Target, an HU family DNA-binding protein from a Bacteroidales bacterium: MDNAEFLSLLASRLGCSTENAFELTRSFIDSMTTELDKGAVITISEFGEFQVVKEEEYVTENPVTKESILVPPKLTPQFMPADKLKQDLHID

Starting minibinder, 93 residues: QAKVTLSIKLKSDSAFLAVAMLIGNQASAYSNKLKKNESGEKSFKQQVVETAQQAYDLYVKYLKKKGIDPDEPIDEDGLEAAEELLKALLKNQ

In silico complex, binder last:
Amino acid sequence: MDNAEFLSLLASRLGCSTENAFELTRSFIDSMTTELDKGAVITISEFGEFQVVKEEEYVTENPVTKESILVPPKLTPQFMPADKLKQDLHID
Amino acid sequence: QAKVTLSIKLKSDSAFLAVAMLIGNQASAYSNKLKKNESGEKSFKQQVVETAQQAYDLYVKYLKKKGIDPDEPIDEDGLEAAEELLKALLKNQ
């Protein structure tokens, strides 16, 4: 099933226009991003979970100027699938 | 650390695909619009979208290994699961 078909069926189930359904899926991604940016773990039962790994700040050197550079901490999102999927696909 | 738990029931293989499509396949279509930022750098949002796409790709691979055609129509259980997930996350706003 392609995206256009899926979105149309979802809109029908929600009782709204396809345009409104698209805006809701956009809001879904925005909500995930907001929660992950806060460092939250989003667990979707039986499906898996989304989380972030915090990479700590560190200091390095600009190779041209020899000045110290502070590399700020950053958040990297990750998906961990449910145990059933890990077992069937042999993912560690 | 905050925790957001979204409780849904995945009653069929179609439900897994529907959730994967909601999260990852729609996110991929949305990601194409984000590539037009001024610097071409990946924002955190773009990284989240790409992570969602990875989840979609894993579940498509999983379904194919089970002999299930990912081009098969989504059933009512799948549409229900997608609707429940969408409402559950947006309610937490």
């Amino acid at each position: 099933m392609d995206n256009a078909e899926f979105l149309s069926l979802l809109a029908s189930r929600l009782g709204c226009s396809t345009e409104n359904a698209f805006e809701l899926t956009r809001s879904f991604i925005d909500s995930m991003t907001t929660e992950l940016d806060k460092g939250a773990v989003i667990t979707i039962s039986e499906f898996g979970e989304f989380q972030v790994v915090k990479e700590e700040e560190y200091v390095t050197e600009n190779p041209v100027t020899k000045e110290s550079i502070l590399v700020p901490p950053k958040l990297t999102p990750q998906f961990m699938p449910a145990d059933k999927l890990k077992q069937d696909l042999h993912i560690d | 650390q905050a925790k957001v738990t979204l409780s849904i029931k995945l009653k069929s293989d179609s439900a897994f695909l529907a959730v994967a499509m909601l999260i990852g396949n729609q996110a991929s279509a949305y990601s194409n619009k984000l590539k037009k930022n001024e610097s071409g750098e990946k924002s955190f949002k773009q990284q989240v979208v790409e992570t969602a796409q990875q989840a979609y790709d894993l579940y498509v691979k999983y379904l194919k290994k089970k002999g299930i055609d990912p081009d098969e129509p989504i059933d009512e259980d799948g549409l229900e699961a997608a609707e429940e997930l969408l409402k559950a996350l947006l309610k937490n706003q």

The site is broad and largely hydrophobic. The binder's strand pairs with the target backbone from Val41 to Ser45, and its first and third helices share a surface around target Phe6 and Phe28. Its second helix runs from target Thr33 past Pro77 and Phe79 to Leu89. All structures, and all gains, losses and neutral effects, are computational estimates rather than measurements.

## Step 1

With alanine in place of binder Leu10, methionine in place of Phe44, and arginine in place of Lys61 and Glu76, the prediction is likely no change in binding. Ala10 releases target Glu46 and Phe47, which binder Phe16 now covers, and Met44 holds part of the old ring's site. A salt bridge to target Arg13 becomes a like-charge pairing, suggesting that the bridge is dispensable. The starting design remains the running best.

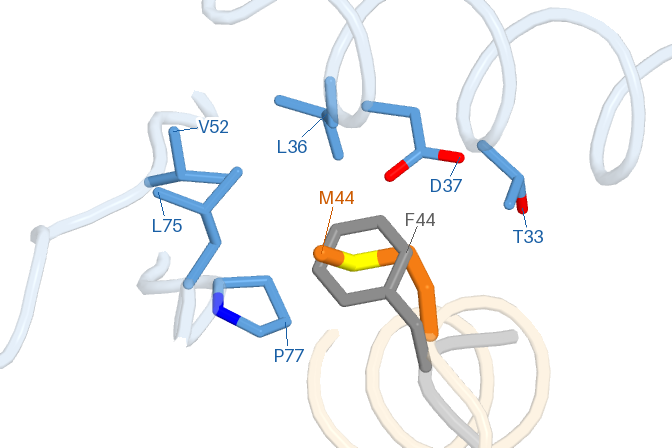
Methionine (orange) in place of binder Phe44 (gray), with target residues including Thr33, Leu75 and Pro77 in blue. In every panel, a dashed line is a polar contact in that particular model; only those that persist from model to model count as bonds in the text.

## Step 2

The sequence with leucine in place of binder Ile8 and Phe44, glutamine in place of Leu58 and arginine in place of Leu85 is predicted to bind far more loosely. Leu8 loses target Ile44, Gln58 leaves target Phe79 and Pro81, and Leu44 covers less than the ring did. Arg85 loses target Phe28 and brings charge to a nonpolar patch, a plausible cost. The set is dropped.

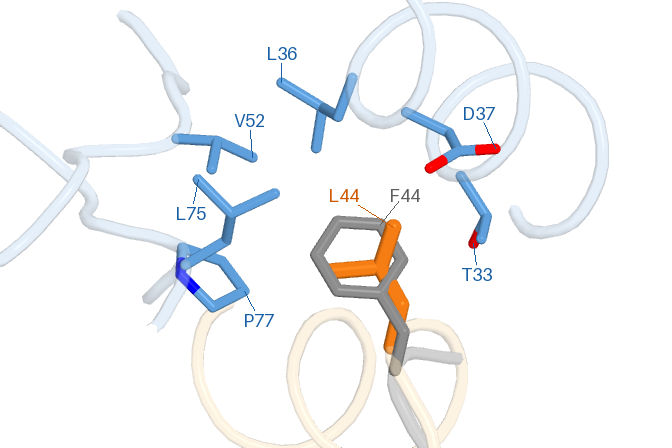
Leucine in place of binder Phe44, near target Thr33, Asp37 and Pro77.

## Step 3

The variant with phenylalanine in place of binder Leu22 and tyrosine in place of Leu85 probably binds worse, as modelled, and is discarded. Both rings keep the leucines' partners, and binder Phe22 adds target Thr25. However, binder Ile8 loses target Ile44 and Ser45, so the extra bulk may disturb neighbouring packing.

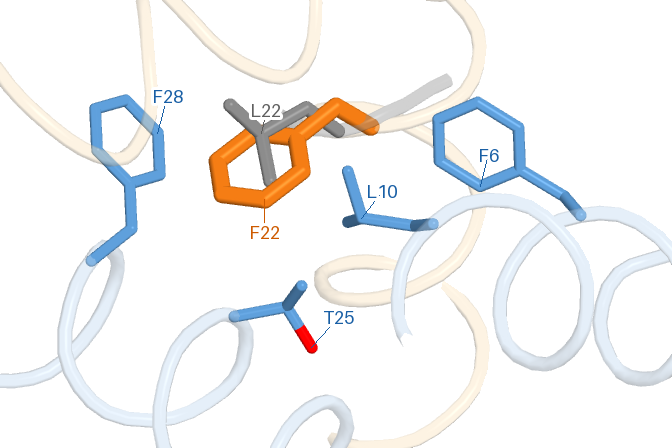
Phenylalanine in place of binder Leu22, near target Phe6, Thr25 and Phe28.

## Step 4

Leucine in place of binder Phe16, asparagine in place of Gln47, tryptophan in place of Tyr62 and alanine in place of Leu89 together leave predicted recognition about the same. Trp62 adds target Lys84 and a hydrogen bond to target Asp88, while the small Ala89 gives up target Ser31 and Met32. Gains and losses may cancel, and the running best stands.

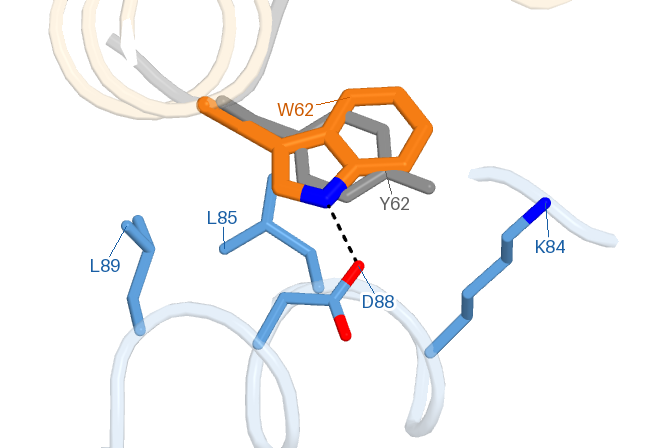
Tryptophan in place of binder Tyr62, near target Lys84, Leu85, Asp88 and Leu89.

## Step 5

For methionine in place of binder Phe44 and tyrosine in place of Thr51, the computed verdict is likely worse binding. Thr51 fits against target Phe50 and Pro77 through Phe79, whereas tyrosine reaches only Thr76 and Pro77. Since Met44 is tolerated in step 1, the bulky tyrosine is the likelier cause. Neither is kept.

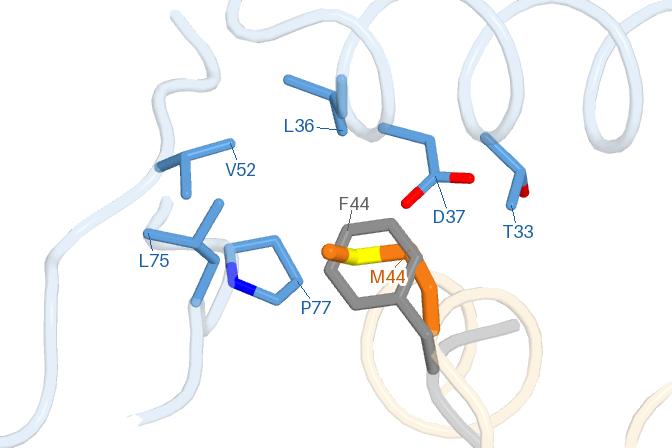
Methionine in place of binder Phe44, near target Thr33, Asp37, Leu75 and Pro77.

## Step 6

The sequence with lysine in place of binder Leu22, alanine in place of Lys66, aspartate in place of Ile74 and methionine in place of Leu90 is expected to bind more loosely. Lys22 leaves target Phe6 and Phe28 for Asn3, and Asp74 loses target Met1 and Phe6. Charged groups probably suit this nonpolar surface poorly. The running best is unchanged.

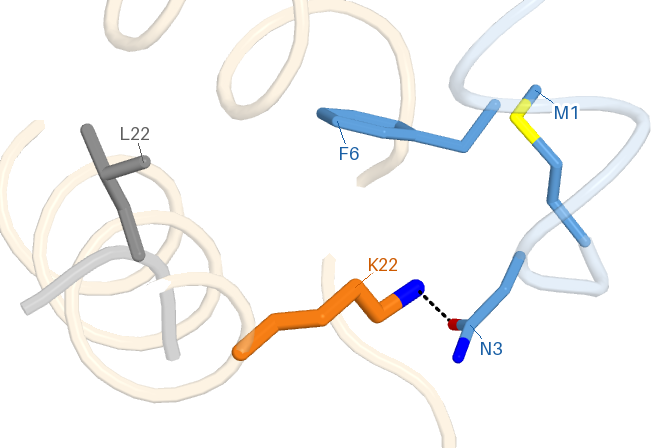
Lysine in place of binder Leu22, near target Met1, Asn3 and Phe6, with the old binder laid onto the new pose.

## Step 7

The variant with glutamate in place of binder Met21, arginine in place of Pro73, glutamine in place of Glu80 and isoleucine in place of Leu89 is predicted to bind about equally. Ile89 preserves contact with target Phe28, Ser31 and Met32. Arg73 forms a salt bridge with target Glu5, and Glu21 hydrogen-bonds to the target Met1 backbone, but no net benefit appears and nothing carries forward.

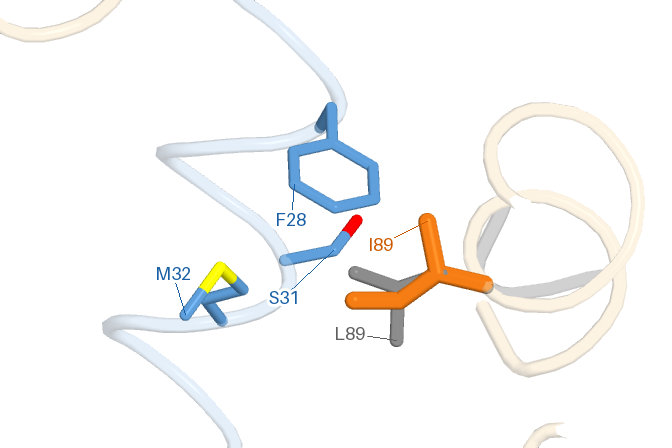
Isoleucine in place of binder Leu89, near target Phe28, Ser31 and Met32.

## Step 8

Our model suggests that valine in place of binder Ala2, isoleucine in place of Leu10, methionine in place of Val49 and lysine in place of Leu85 together greatly hinder recognition. Lys85 abandons target Phe28 and Ile44, and Ile10 loses target Glu46 and Phe47. Strand pairing also suffers, as binder positions 2 and 4 lose backbone hydrogen bonds to target Val41 and Thr43, respectively. The set is dropped.

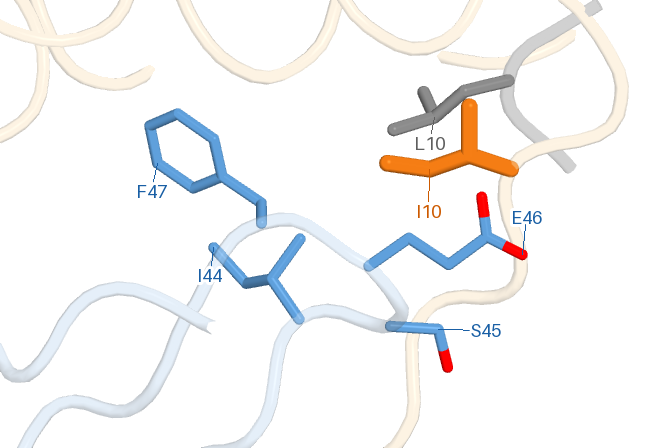
Isoleucine in place of binder Leu10, near target Ile44 through Phe47.

## Step 9

For glutamine in place of binder Leu85 and lysine in place of Leu89, the prediction is likely worse binding. Gln85 keeps target Phe28 but loses Ile44, and Lys89 finds no stable partner. Binder Leu6 moves to target Glu35, Val41 and Ile42, suggesting that the strand slips when this hydrophobic support is removed. Both leucines stay.

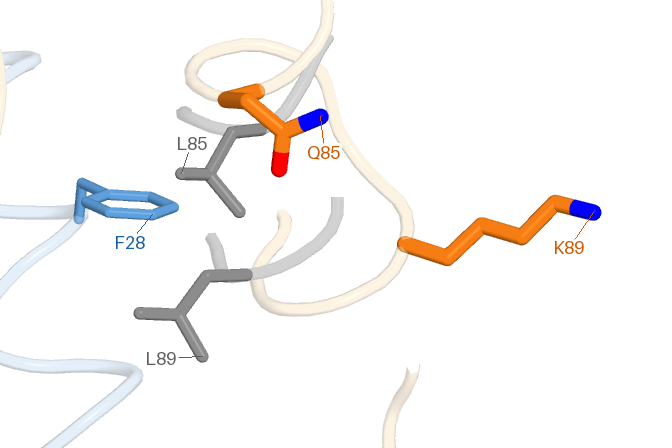
Glutamine and lysine in place of binder Leu85 and Leu89, near target Phe28, with the old binder laid onto the new pose.

## Step 10

The sequence with isoleucine in place of binder Leu22, arginine in place of Lys45, and tryptophan in place of Val49 and Ala82 binds more loosely in the model and is discarded. Trp82 extends beyond target Phe6 to Leu9 and Leu10, and Arg45 preserves the salt bridge to target Asp30. Yet Ile22 loses target Phe28 and Trp49 makes no lasting contact, so added bulk need not improve the fit.

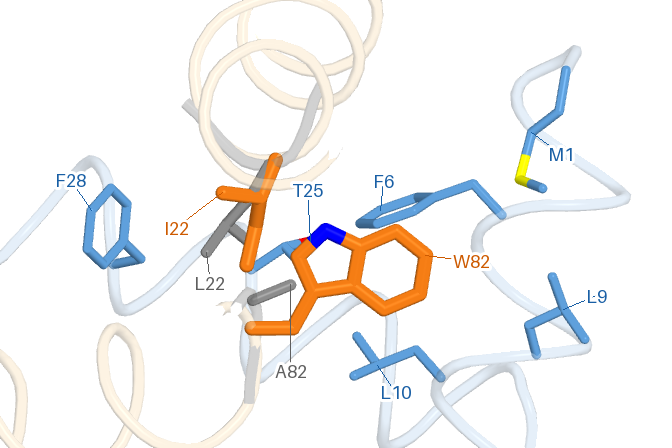
Isoleucine and tryptophan in place of binder Leu22 and Ala82, near target Phe6, Leu9, Leu10 and Phe28.

## Step 11

The variant with serine in place of binder Ala2 and methionine in place of Asn25 probably binds better, as computed, and becomes the running best. Asn25 offers a hydrogen bond to target Asn3, whereas Met25 lies among target Asn3, Phe6, Leu7, Phe22 and Thr25. Ser2 loses target Ala40 but keeps the backbone bond to Val41. A flexible nonpolar chain in a partly aromatic pocket is the likelier explanation, although neither substitution is tested alone.

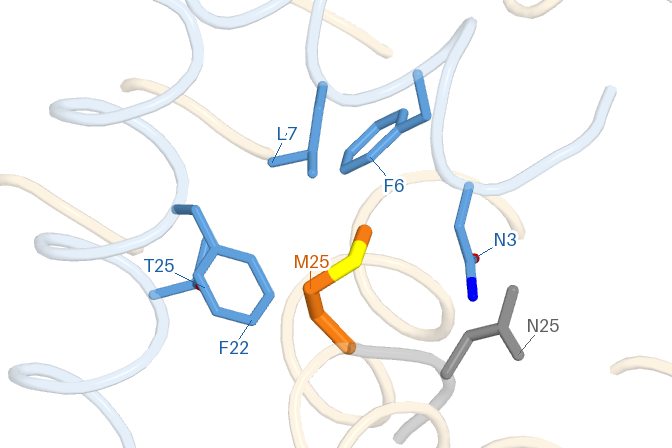
Methionine in place of binder Asn25, near target Asn3, Phe6, Leu7, Phe22 and Thr25.

## Step 12

Our model suggests that serine in place of binder Gln1, isoleucine in place of Val4, aspartate in place of Pro73 and glutamate in place of Leu79 together enhance recognition. Ile4, well suited to a strand, keeps valine's backbone pairing and its contact with target Glu35 and Ile42. Asp73 meets target Met1. Glu79 loses target Phe6 but stays beside Arg13, where opposite charges may help. The contacts single out no cause, and all four substitutions enter the running best.

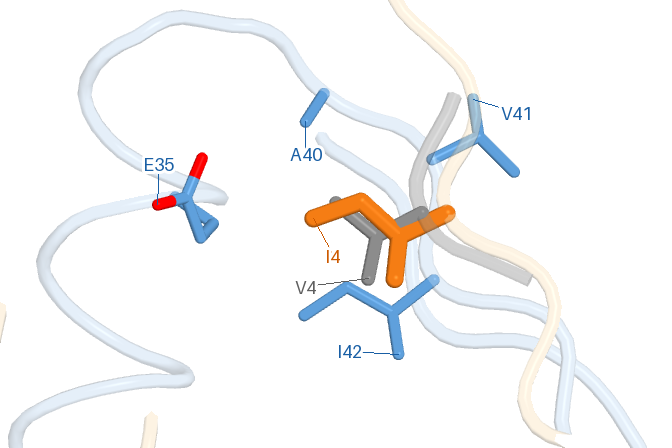
Isoleucine in place of binder Val4, near target Glu35, Val41 and Ile42.

## Step 13

For valine in place of binder Ile23 and Ala29, lysine in place of Glu76 and glutamine in place of Leu85, the prediction is much worse binding. The shorter Val23 retains target Phe28 but no longer reaches Phe47 or Phe50, and Gln85 disengages. Binder Leu6 also loses its hydrogen bonds to target Ser45. Thinner packing at the hydrophobic centre is a probable cause, and the set is dropped.

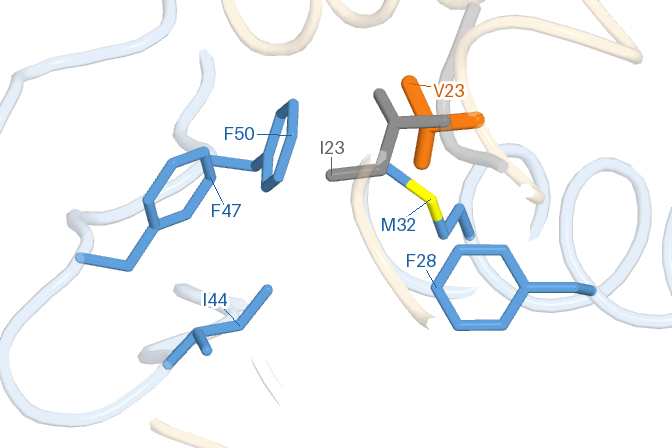
Valine in place of binder Ile23, near target Phe28, Phe47 and Phe50.

## Step 14

The sequence with aspartate in place of binder Ser7 and glutamate in place of Lys33 binds with about the same predicted tightness. Asp7 gains a hydrogen bond to target Ser45 as binder Ile8 loses one, possibly an even trade. Binder position 33 has no persistent target contact either way. Neither substitution is retained.

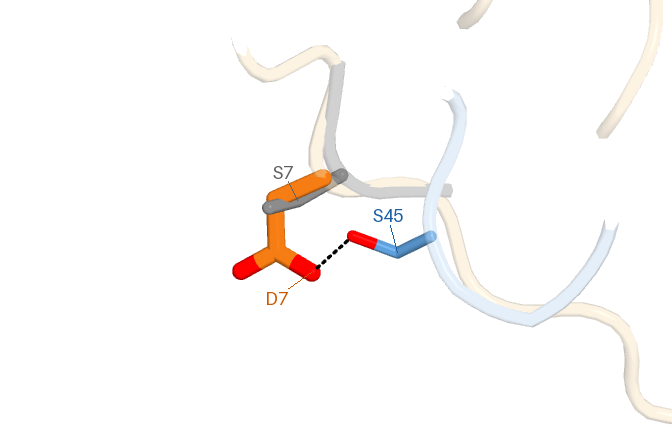
Aspartate in place of binder Ser7, near target Ser45.

## Step 15

The variant with glutamate in place of binder Lys33 and leucine in place of Ile74 is expected to bind about equally. Leu74 reaches beyond target Met1 to Phe6 and Leu9. Perhaps offsetting this, binder Ala29 loses target Phe22, and binder Leu58 loses target Leu85 and Leu89. The running best stands.

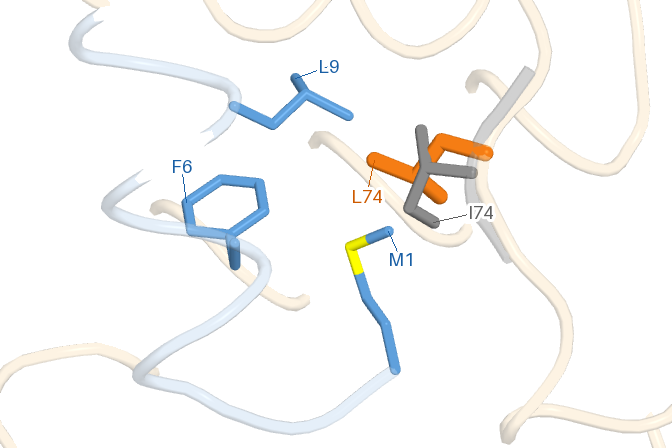
Leucine in place of binder Ile74, near target Met1, Phe6 and Leu9.

## Step 16

Our model suggests that phenylalanine in place of binder Ala18, threonine in place of Val48, asparagine in place of Thr51 and valine in place of Leu89 together strongly hinder recognition. Thr48 loses target Leu36 and Pro77. Asn51 keeps a hydrogen bond to the target Pro77 backbone but loses Phe50 and Phe79. These nonpolar losses seem to outweigh Phe18's gains around target Phe6, while Val89 keeps leucine's partners. The set is discarded.

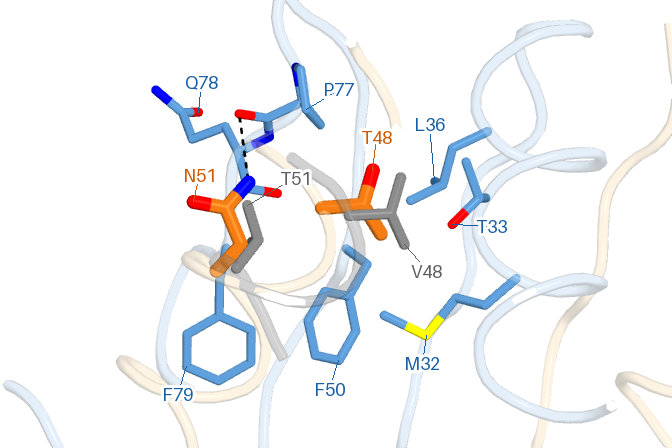
Threonine and asparagine in place of binder Val48 and Thr51, near target Leu36, Phe50, Pro77 and Phe79.

## The resulting design

The overall best comes from step 12 and carries Ser1, Ser2, Ile4, Met25, Asp73 and Glu79: SSKITLSIKLKSDSAFLAVAMLIGMQASAYSNKLKKNESGEKSFKQQVVETAQQAYDLYVKYLKKKGIDPDEDIDEDGEEAAEELLKALLKNQ

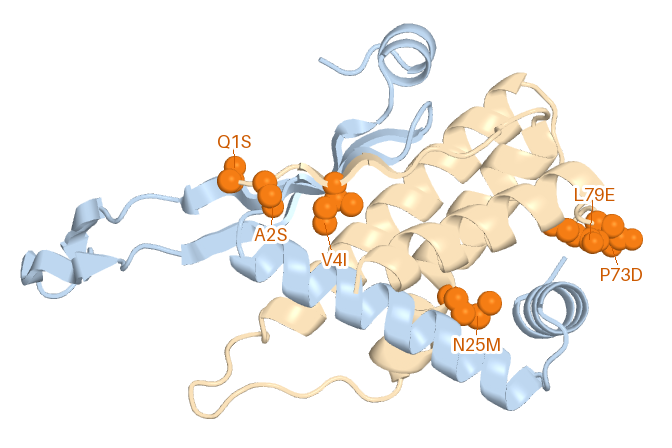
The final complex, with the target pale blue, the binder pale orange and side chains that differ from the start as orange spheres.

The predictions favor an aliphatic centre, with binder Leu22, Ile23 and Leu85 around target Phe28 and the neighbouring nonpolar surface. Every step that replaces one of them fares worse, though always alongside other substitutions. They also favor methionine at binder position 25, between target Phe6 and Phe22, and a branched hydrophobic residue at position 4, within a strand paired to target Val41 through Ser45. Compact Val48 and Thr51 on the binder appear to suit the surface around target Pro77, and acidic residues are accepted at binder positions 73 and 79.

Binder positions 44 and 89 seem to allow some nonpolar variation, while extra peripheral hydrogen bonds and salt bridges bring no evident gain. The predictions argue against charge or aromatic bulk at binder positions 22 and 85, polar residues at 85, shortening Ile23, giving up the nonpolar contacts of Val48 and Thr51, and loosening the strand pairing.